# Substitutions in a nanobody designed against a ParB/Sulfiredoxin domain protein

The target was a ParB/Sulfiredoxin domain-containing protein from Actinomycetota.

Target sequence: MDDQGRFGLETALAAAERDELAVWVGDFLASAGSDNEVLGAALAQRPHWWVGPLELELSDLERLAGPEDDALCAVDDEEWEDDIDSMEDSLGDGWAPPPLLVQYDGGRLLLQDGNHRYEAMVRAGERRGWGIVYFDVEADRDRFVADHGVSGHVPTNG

Starting nanobody, numbered sequentially: QVQLVESGGGLAKPGGSLRLSCVATGTIVRYRRMGWYRQAPGKDRELVAEISIIGSTNYADSVKGRFTISRDDAKNAVYLQMSDLKSEDTAVYYCNIPRLRIAGSSSTDDDYWGQGTRVTVSS

Folding the sequences together gives this model.
Amino acid sequence: MDDQGRFGLETALAAAERDELAVWVGDFLASAGSDNEVLGAALAQRPHWWVGPLELELSDLERLAGPEDDALCAVDDEEWEDDIDSMEDSLGDGWAPPPLLVQYDGGRLLLQDGNHRYEAMVRAGERRGWGIVYFDVEADRDRFVADHGVSGHVPTNG
Amino acid sequence: QVQLVESGGGLAKPGGSLRLSCVATGTIVRYRRMGWYRQAPGKDRELVAEISIIGSTNYADSVKGRFTISRDDAKNAVYLQMSDLKSEDTAVYYCNIPRLRIAGSSSTDDDYWGQGTRVTVSS
Repeated sequence: MDDQGRFGLETALAAAERDELAVWVGDFLASAGSDNEVLGAALAQRPHWWVGPLELELSDLERLAGPEDDALCAVDDEEWEDDIDSMEDSLGDGWAPPPLLVQYDGGRLLLQDGNHRYEAMVRAGERRGWGIVYFDVEADRDRFVADHGVSGHVPTNG
Repeated sequence: QVQLVESGGGLAKPGGSLRLSCVATGTIVRYRRMGWYRQAPGKDRELVAEISIIGSTNYADSVKGRFTISRDDAKNAVYLQMSDLKSEDTAVYYCNIPRLRIAGSSSTDDDYWGQGTRVTVSS
């Protein structure tokens, strides 16, 4: 079983229901299916608060890794496009990608992991996608839940 | 909790203008996706316009170029500027804030809605 079978919406949901979403995210960021061990290490250095997986409107998300961020643009353009094309084909075949990782910051929703998946979903015409939202401050998580009226299980610990 | 109060509806002639307002309590409009919907008698409620958290706008085809959604953070308000009104714009207009769904929960259409403001366009 490759990492794709370990990390998807269903396994993220199961982790959330056990209040283990932080562990699931850390494992995913360290996996071959994610290219983001630096973020995983940074998140492990202090507690965070979590909500999700949530169904998010893709147009509500801000991409920090835009054209002036060399991490995306420093990668070979052909490799970037090949990855996106492969993911777009998989979406067309019914693949449910792992949830996006989104940071809440003062009312903003900042895309922190999943830039390829985000782009593939947008190119495939998707309006919405699943995301996990994390917060640097517990009060922000609690206010977010109250303000948005989220339904379903909301993790109770950091 | 979240309450939405619409105003600005009324009677207009074809080709006229109206400006609808929605003032929120219990949330900060700046950080929310907002929508305007309308419902004509005997018809389903339909999206008119929406504005994302980051300010991207989307409009129903029937109102593109005539209606503009905007916000005023200082007043915690969202507006629908309606121009070149037509008789088919006659409806009750509702302000909307979507609620977010966590995976595995029962889907609900328990968005936050205002009470509505009536717009009538007649010759």

Every structure and binding outcome here was computed, and none was measured in an experiment.

1. S52H in the binder's CDR2, with I102V and A103W in CDR3, ranked far lower than the starting design. Binder S52 had hydrogen-bonded to the backbone of target S59. Binder I102 and A103 had paired backbone to backbone with target S151 and P53, while packing against target L54 and W130, respectively. The variant had no reliable pose, and no single substitution could be blamed.

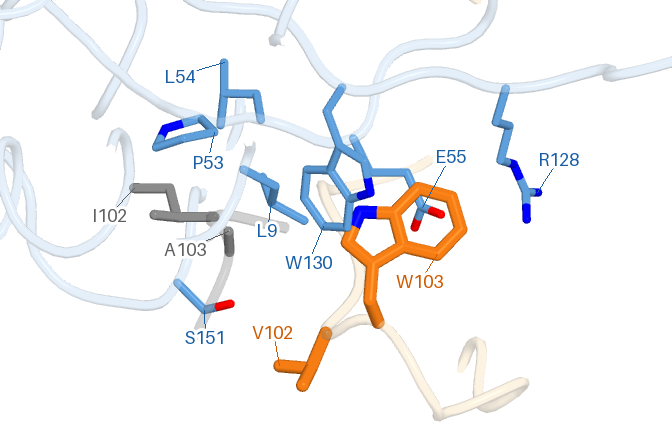
I102V and A103W overlaid on the earlier pose near target P53, L54 and W130, with old side chains gray, new ones orange and target residues blue. Dashes in these pictures mark polar contacts in a single prediction; the description keeps to bonds found in a majority of the models.

2. R32D in CDR1 and R99H in CDR3 made the binder far less likely to bind, by the model. The two arginines had hydrogen-bonded to the backbones of target D147 and G149. An aspartate beside target D147 may have been repelled, but no dependable pose emerged to support this.

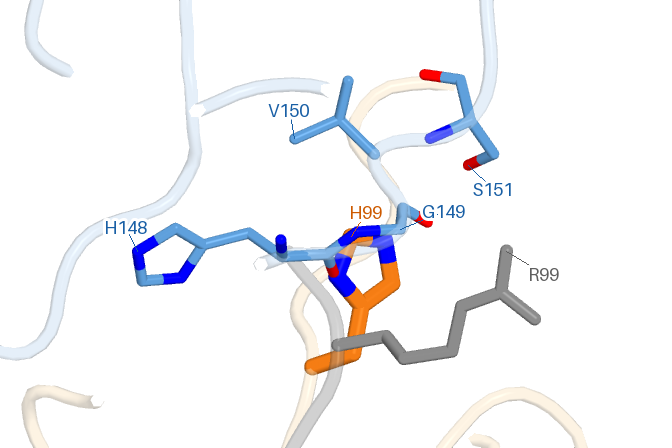
R99H overlaid on the earlier pose, near target H148, G149, V150 and S151.

3. I102Y alone underperformed the starting design in silico by a wide margin. The binder's isoleucine had rested against target L54 and the loop containing V150 and V154. The model could not place this variant confidently, so the contacts offered no explanation.

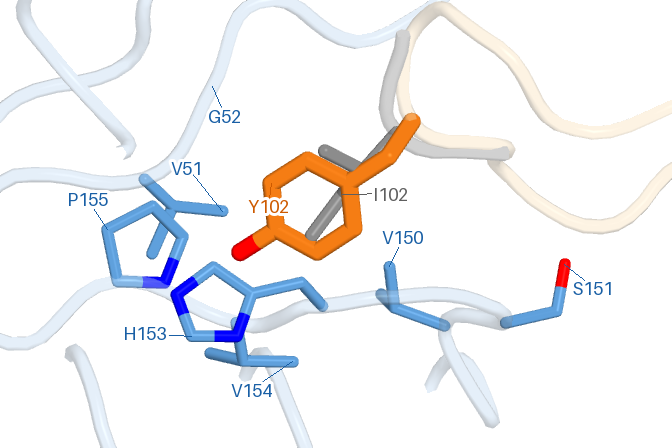
I102Y beside target V51, G52, V150 and V154.

4. R32L in CDR1 and I53V in CDR2 ranked higher, and this variant became the current lead. Binder L32 gave up the arginine's hydrogen bond and packed against target D147 and H148. Binder V53 kept its backbone bond to target D60 but no longer reached target L109. Elsewhere, binder T27 gained a hydrogen bond to target D147, while binder L100 and Y112 gained packing with target L56 and G149. The loops may have settled more closely, though neither substitution was tested alone.

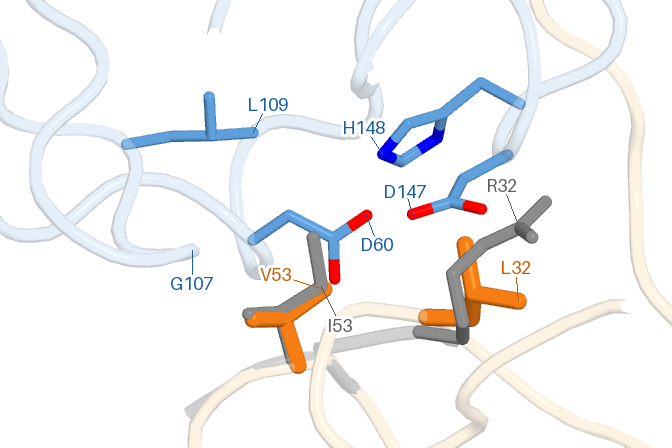
R32L and I53V with target D60, L109, D147 and H148.

5. With T27K in CDR1 and I102Q and A103M in CDR3, the variant ranked far below the current lead. Binder T27 had hydrogen-bonded to target D147, I102 had packed on target L54 and V150, and A103 had lain against target L13, P53 and W130. A polar glutamine or a long methionine may have suited these nonpolar sites poorly, but the pose was too uncertain to tell.

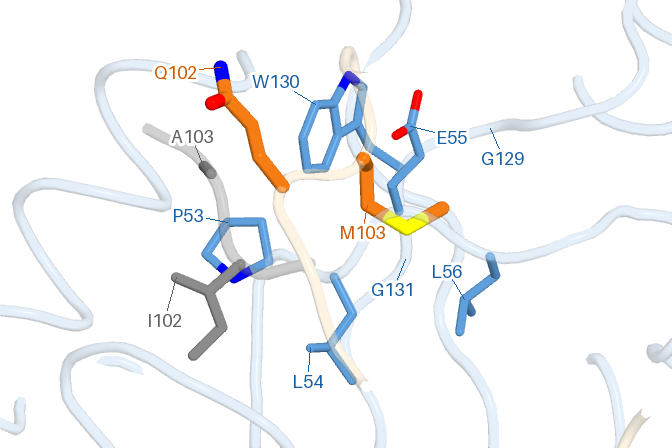
I102Q and A103M overlaid on the earlier pose, near target P53, L54 and W130.

6. I54S in CDR2, paired with I102V, was much less likely to bind, by the model. Both substitutions shortened a packing side chain: binder I54 had touched target E62, and binder I102 target L54 and V150. Less buried surface was a plausible cause, although no trustworthy pose resulted.

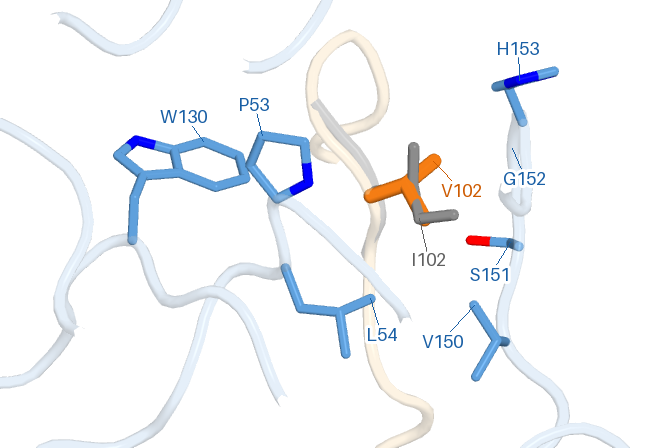
I102V near target L54, V150 and S151.

7. S52T alone ranked far lower. In the current lead, the binder's serine only grazed target S59 and D60. Threonine added just a methyl group, yet the model found no convincing pose. Such light contacts did not explain the drop; the branched side chain may have disturbed CDR2 itself.

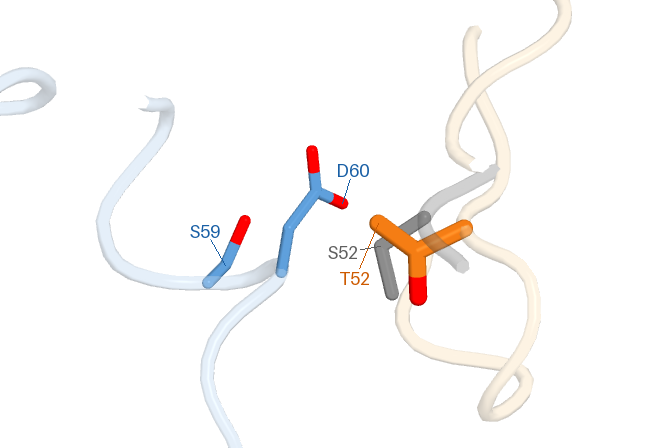
S52T overlaid on the earlier pose, beside target S59 and D60.

8. L32W, S52G and I102P, one in each CDR, heavily underperformed in silico. Tryptophan added bulk where binder L32 had met target D147 and H148, and glycine loosened the backbone near target S59. Proline constrained CDR3 where it had packed on target L54 and V150. Any of these could have accounted for the lack of a reliable pose.

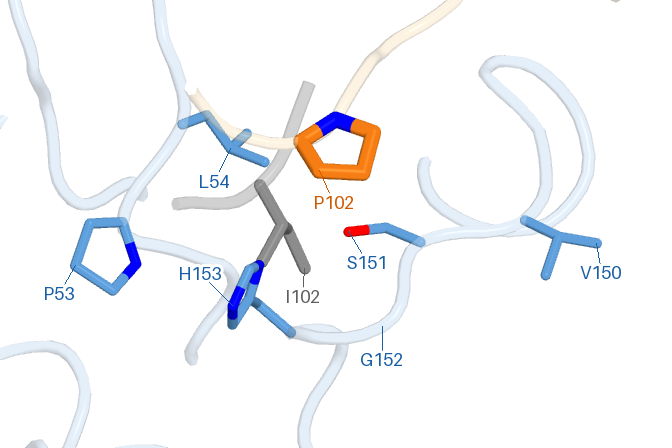
I102P near target P53, L54, V150 and S151.

9. T27R ranked lower than the current lead. The binder's threonine had hydrogen-bonded to target D147; the arginine bonded to it through the backbone and packed against target R143, forming no salt bridge. Binder V2 and I28 gained contacts nearby, but binder Y31 lost target G106 and G107, and binder R33 lost its packing on target D60. CDR1 appeared to have shifted, gaining at one end and losing at the other.

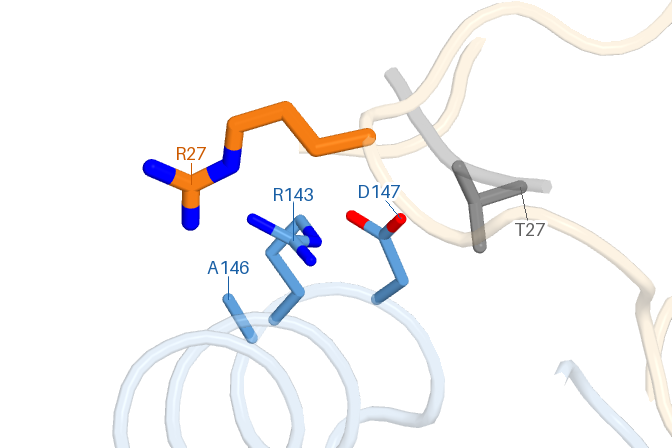
T27R near target R143, A146 and D147, with the old binder overlaid on the new pose.

10. I28S and Y31F in CDR1, together with I102Y, outperformed the current lead in silico and replaced it. Binder I28 had only brushed target R143 and D147, and S28 made no lasting contact. Binder F31 packed on target G107 and R108, where tyrosine had met G106 and G107. Binder Y102 kept the isoleucine's packing on target L54 and V150, added V51, G52 and V154, and formed a backbone bond with target S151. The ring plausibly covered more nonpolar surface. However, I102Y alone had ranked far lower in variant 3, so its effect seemed to depend on the surrounding sequence.

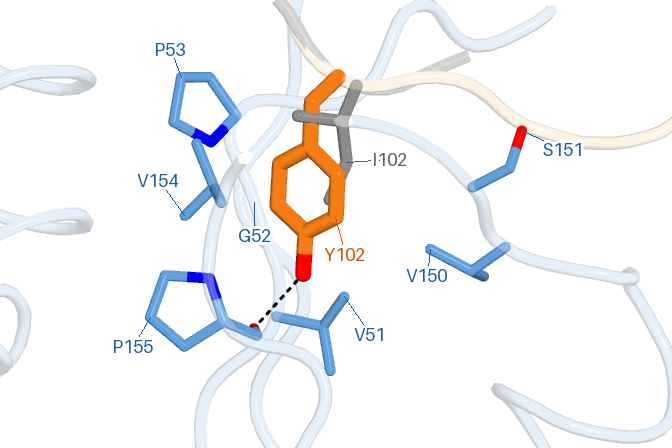
I102Y among target V51, G52, V150, S151 and V154.

11. L32F in CDR1, with R99H and L100F in CDR3, left the binder far less likely to bind, by the model. Binder L32 had packed on target D147 and H148, and R99 had bonded to the backbone of target G149. Binder L100 had nestled among target L54, L56, F144 and H148. Rings may have crowded these neighboring sites, but the complex was not confidently modelled.

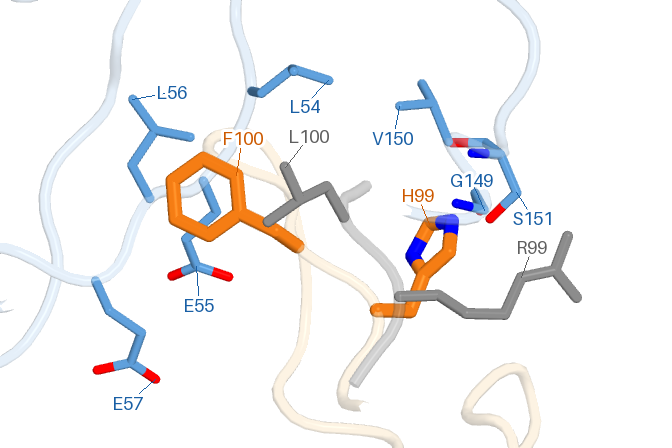
R99H and L100F overlaid on the earlier pose, near target L54, L56 and G149.

12. S28W in CDR1 and Y112L in CDR3 ranked lower. Neither residue at binder position 28 made steady contact with the target. Binder Y112 had lain against target G149, a contact that leucine lost. A flat ring suits the exposed backbone of a glycine, which made Y112L the likelier cause.

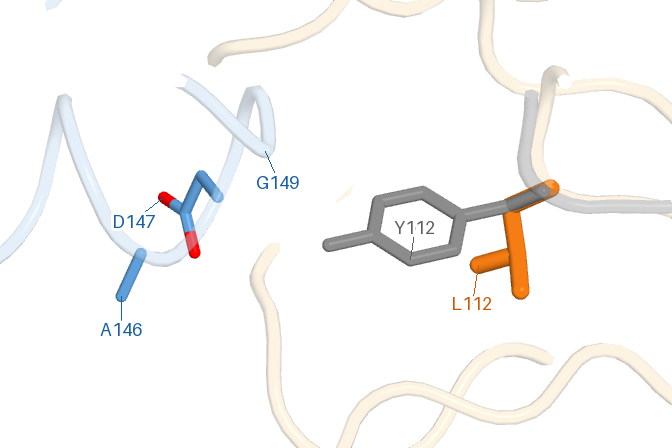
Y112L near target A146, D147 and G149.

13. T108D in CDR3 was more likely to bind, by the model, and became the current lead. Neither the threonine nor the aspartate touched the target consistently. However, binder R101 gained packing on target E55, and binder D109 on target S151. The effect was presumably indirect, perhaps through the shape of CDR3.

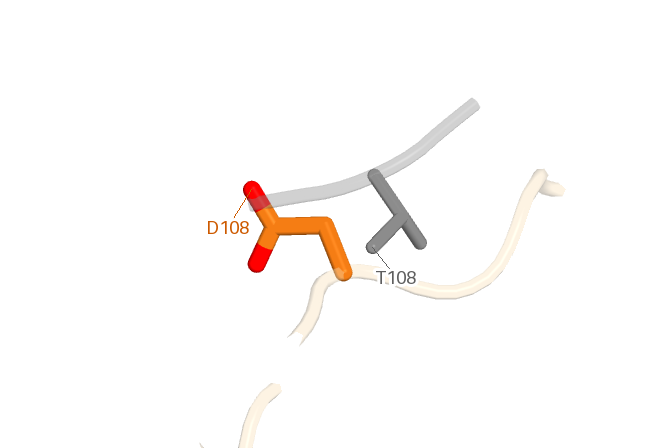
T108D, with no target residue close enough to be drawn.

14. I54S with R101I in CDR3 fell far behind the current lead in silico. Binder S54 lost the isoleucine's contact with target E62. Binder I101 kept the backbone bond to target E55, but lost the arginine's salt bridge to it and the packing on target E55 and W130. Arginine probably suited this site because it offered both a positive charge and a long packing surface, though the two substitutions were not separated.

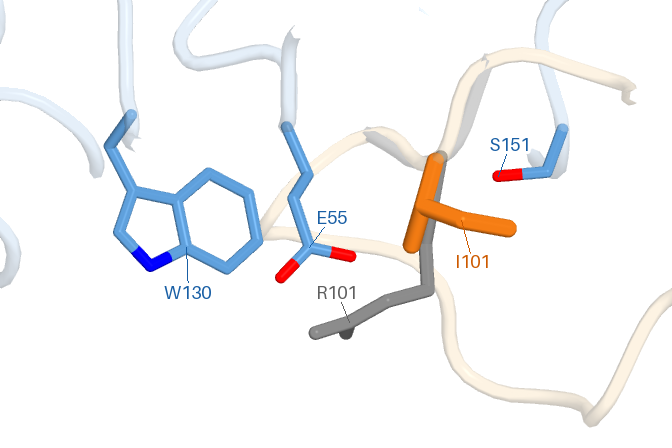
R101I beside target E55, W130 and S151.

15. G26P and R33I in CDR1, plus Y112H, ranked far lower, without a dependable pose. Binder G26 had only grazed target D147, and Y112 had packed on target G149. Binder R33, despite lying near the like charge of target R127, had packed on target E57, hydrogen-bonded to S59 and formed a salt bridge with D60. Isoleucine could supply neither polar interaction, making it a plausible contributor.

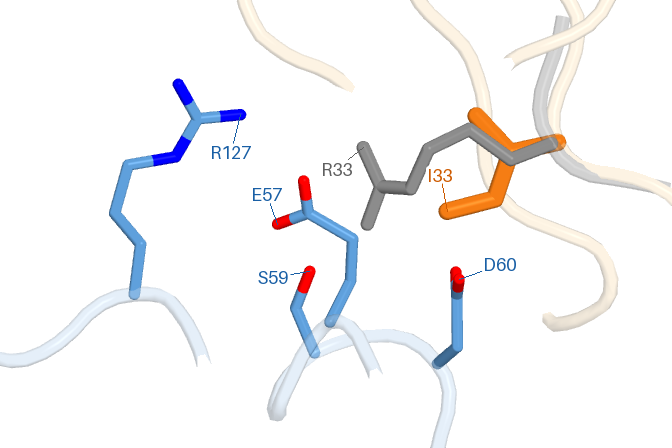
R33I overlaid on the earlier pose, near target E57, S59, D60 and R127.

16. S52W and A103F underperformed greatly in silico. Binder W52 packed on target S59, which serine had scarcely reached. Binder F103 kept the alanine's contacts with target L13, P53 and W130, and added L9 and E10. Meanwhile, binder Y102 lost a hydrogen bond it had been making to target E17. The added bulk may have displaced CDR3; extra packing did not ensure a better prediction.

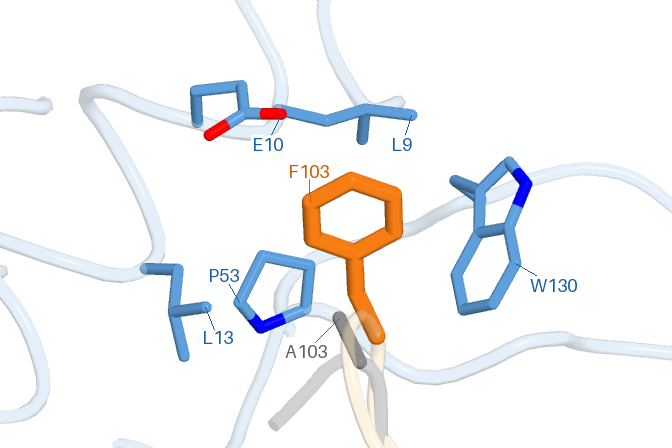
A103F among target L9, E10, L13, P53 and W130.

17. L100P and Y102F made binding far less likely, by the model, and gave no credible pose. Binder L100 had packed on target L56, F144 and H148, with backbone bonds to H148 and S151. Proline lacks the amide hydrogen needed to donate such a bond, while phenylalanine lacks the hydroxyl that probably linked binder Y102 to target E17. Either loss could have mattered.

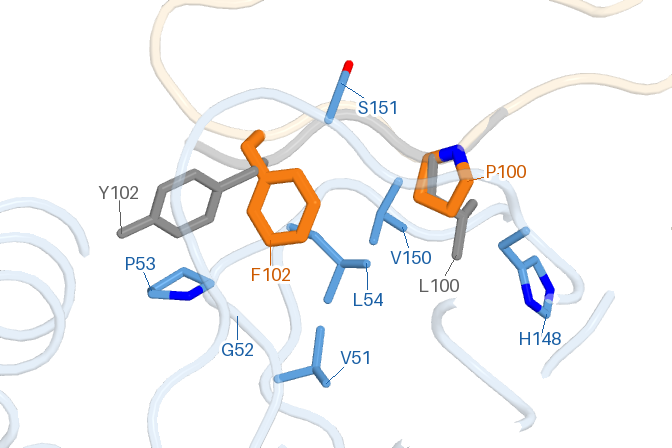
L100P and Y102F near target P53, L54, H148 and S151.

The best design was variant 13, which carried I28S, Y31F, R32L, I53V, I102Y and T108D. It ranked far higher than the starting design, and its interface was predicted with confidence.

Final sequence: QVQLVESGGGLAKPGGSLRLSCVATGTSVRFLRMGWYRQAPGKDRELVAEISVIGSTNYADSVKGRFTISRDDAKNAVYLQMSDLKSEDTAVYYCNIPRLRYAGSSSDDDDYWGQGTRVTVSS

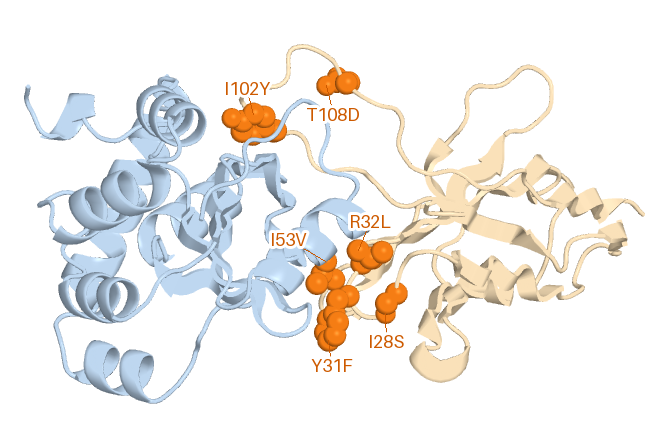
The final complex, with the target pale blue, the binder pale orange and the side chains that differ from the start as orange spheres.

The predictions favored an interface carried by binder positions 99 to 103, whose backbone paired with target P53, E55, H148 and S151. The preferred side chains were arginine at 99 for the backbone of target G149, leucine at 100 against target L56 and F144, and arginine at 101 for target E55 and W130. Tyrosine at 102 reached target L54, V154 and E17, but was favored only alongside other substitutions. A small alanine at 103 sat against target P53 and W130.

Around this core, the model favored binder R33 opposite target D60, with binder E50 pairing with target R127. It also favored binder T27 bonding to target D147, nonpolar residues at binder 31, 32, 53 and 54, binder Y112 against target G149, and an aspartate at binder 108, outside the contact surface.

The predictions argued against replacing binder S52 or lengthening T27. Variants that removed the arginines at binder 33, 99 or 101, enlarged position 103, or put proline into CDR3 also ranked far lower, although those substitutions were only tested in combination with others.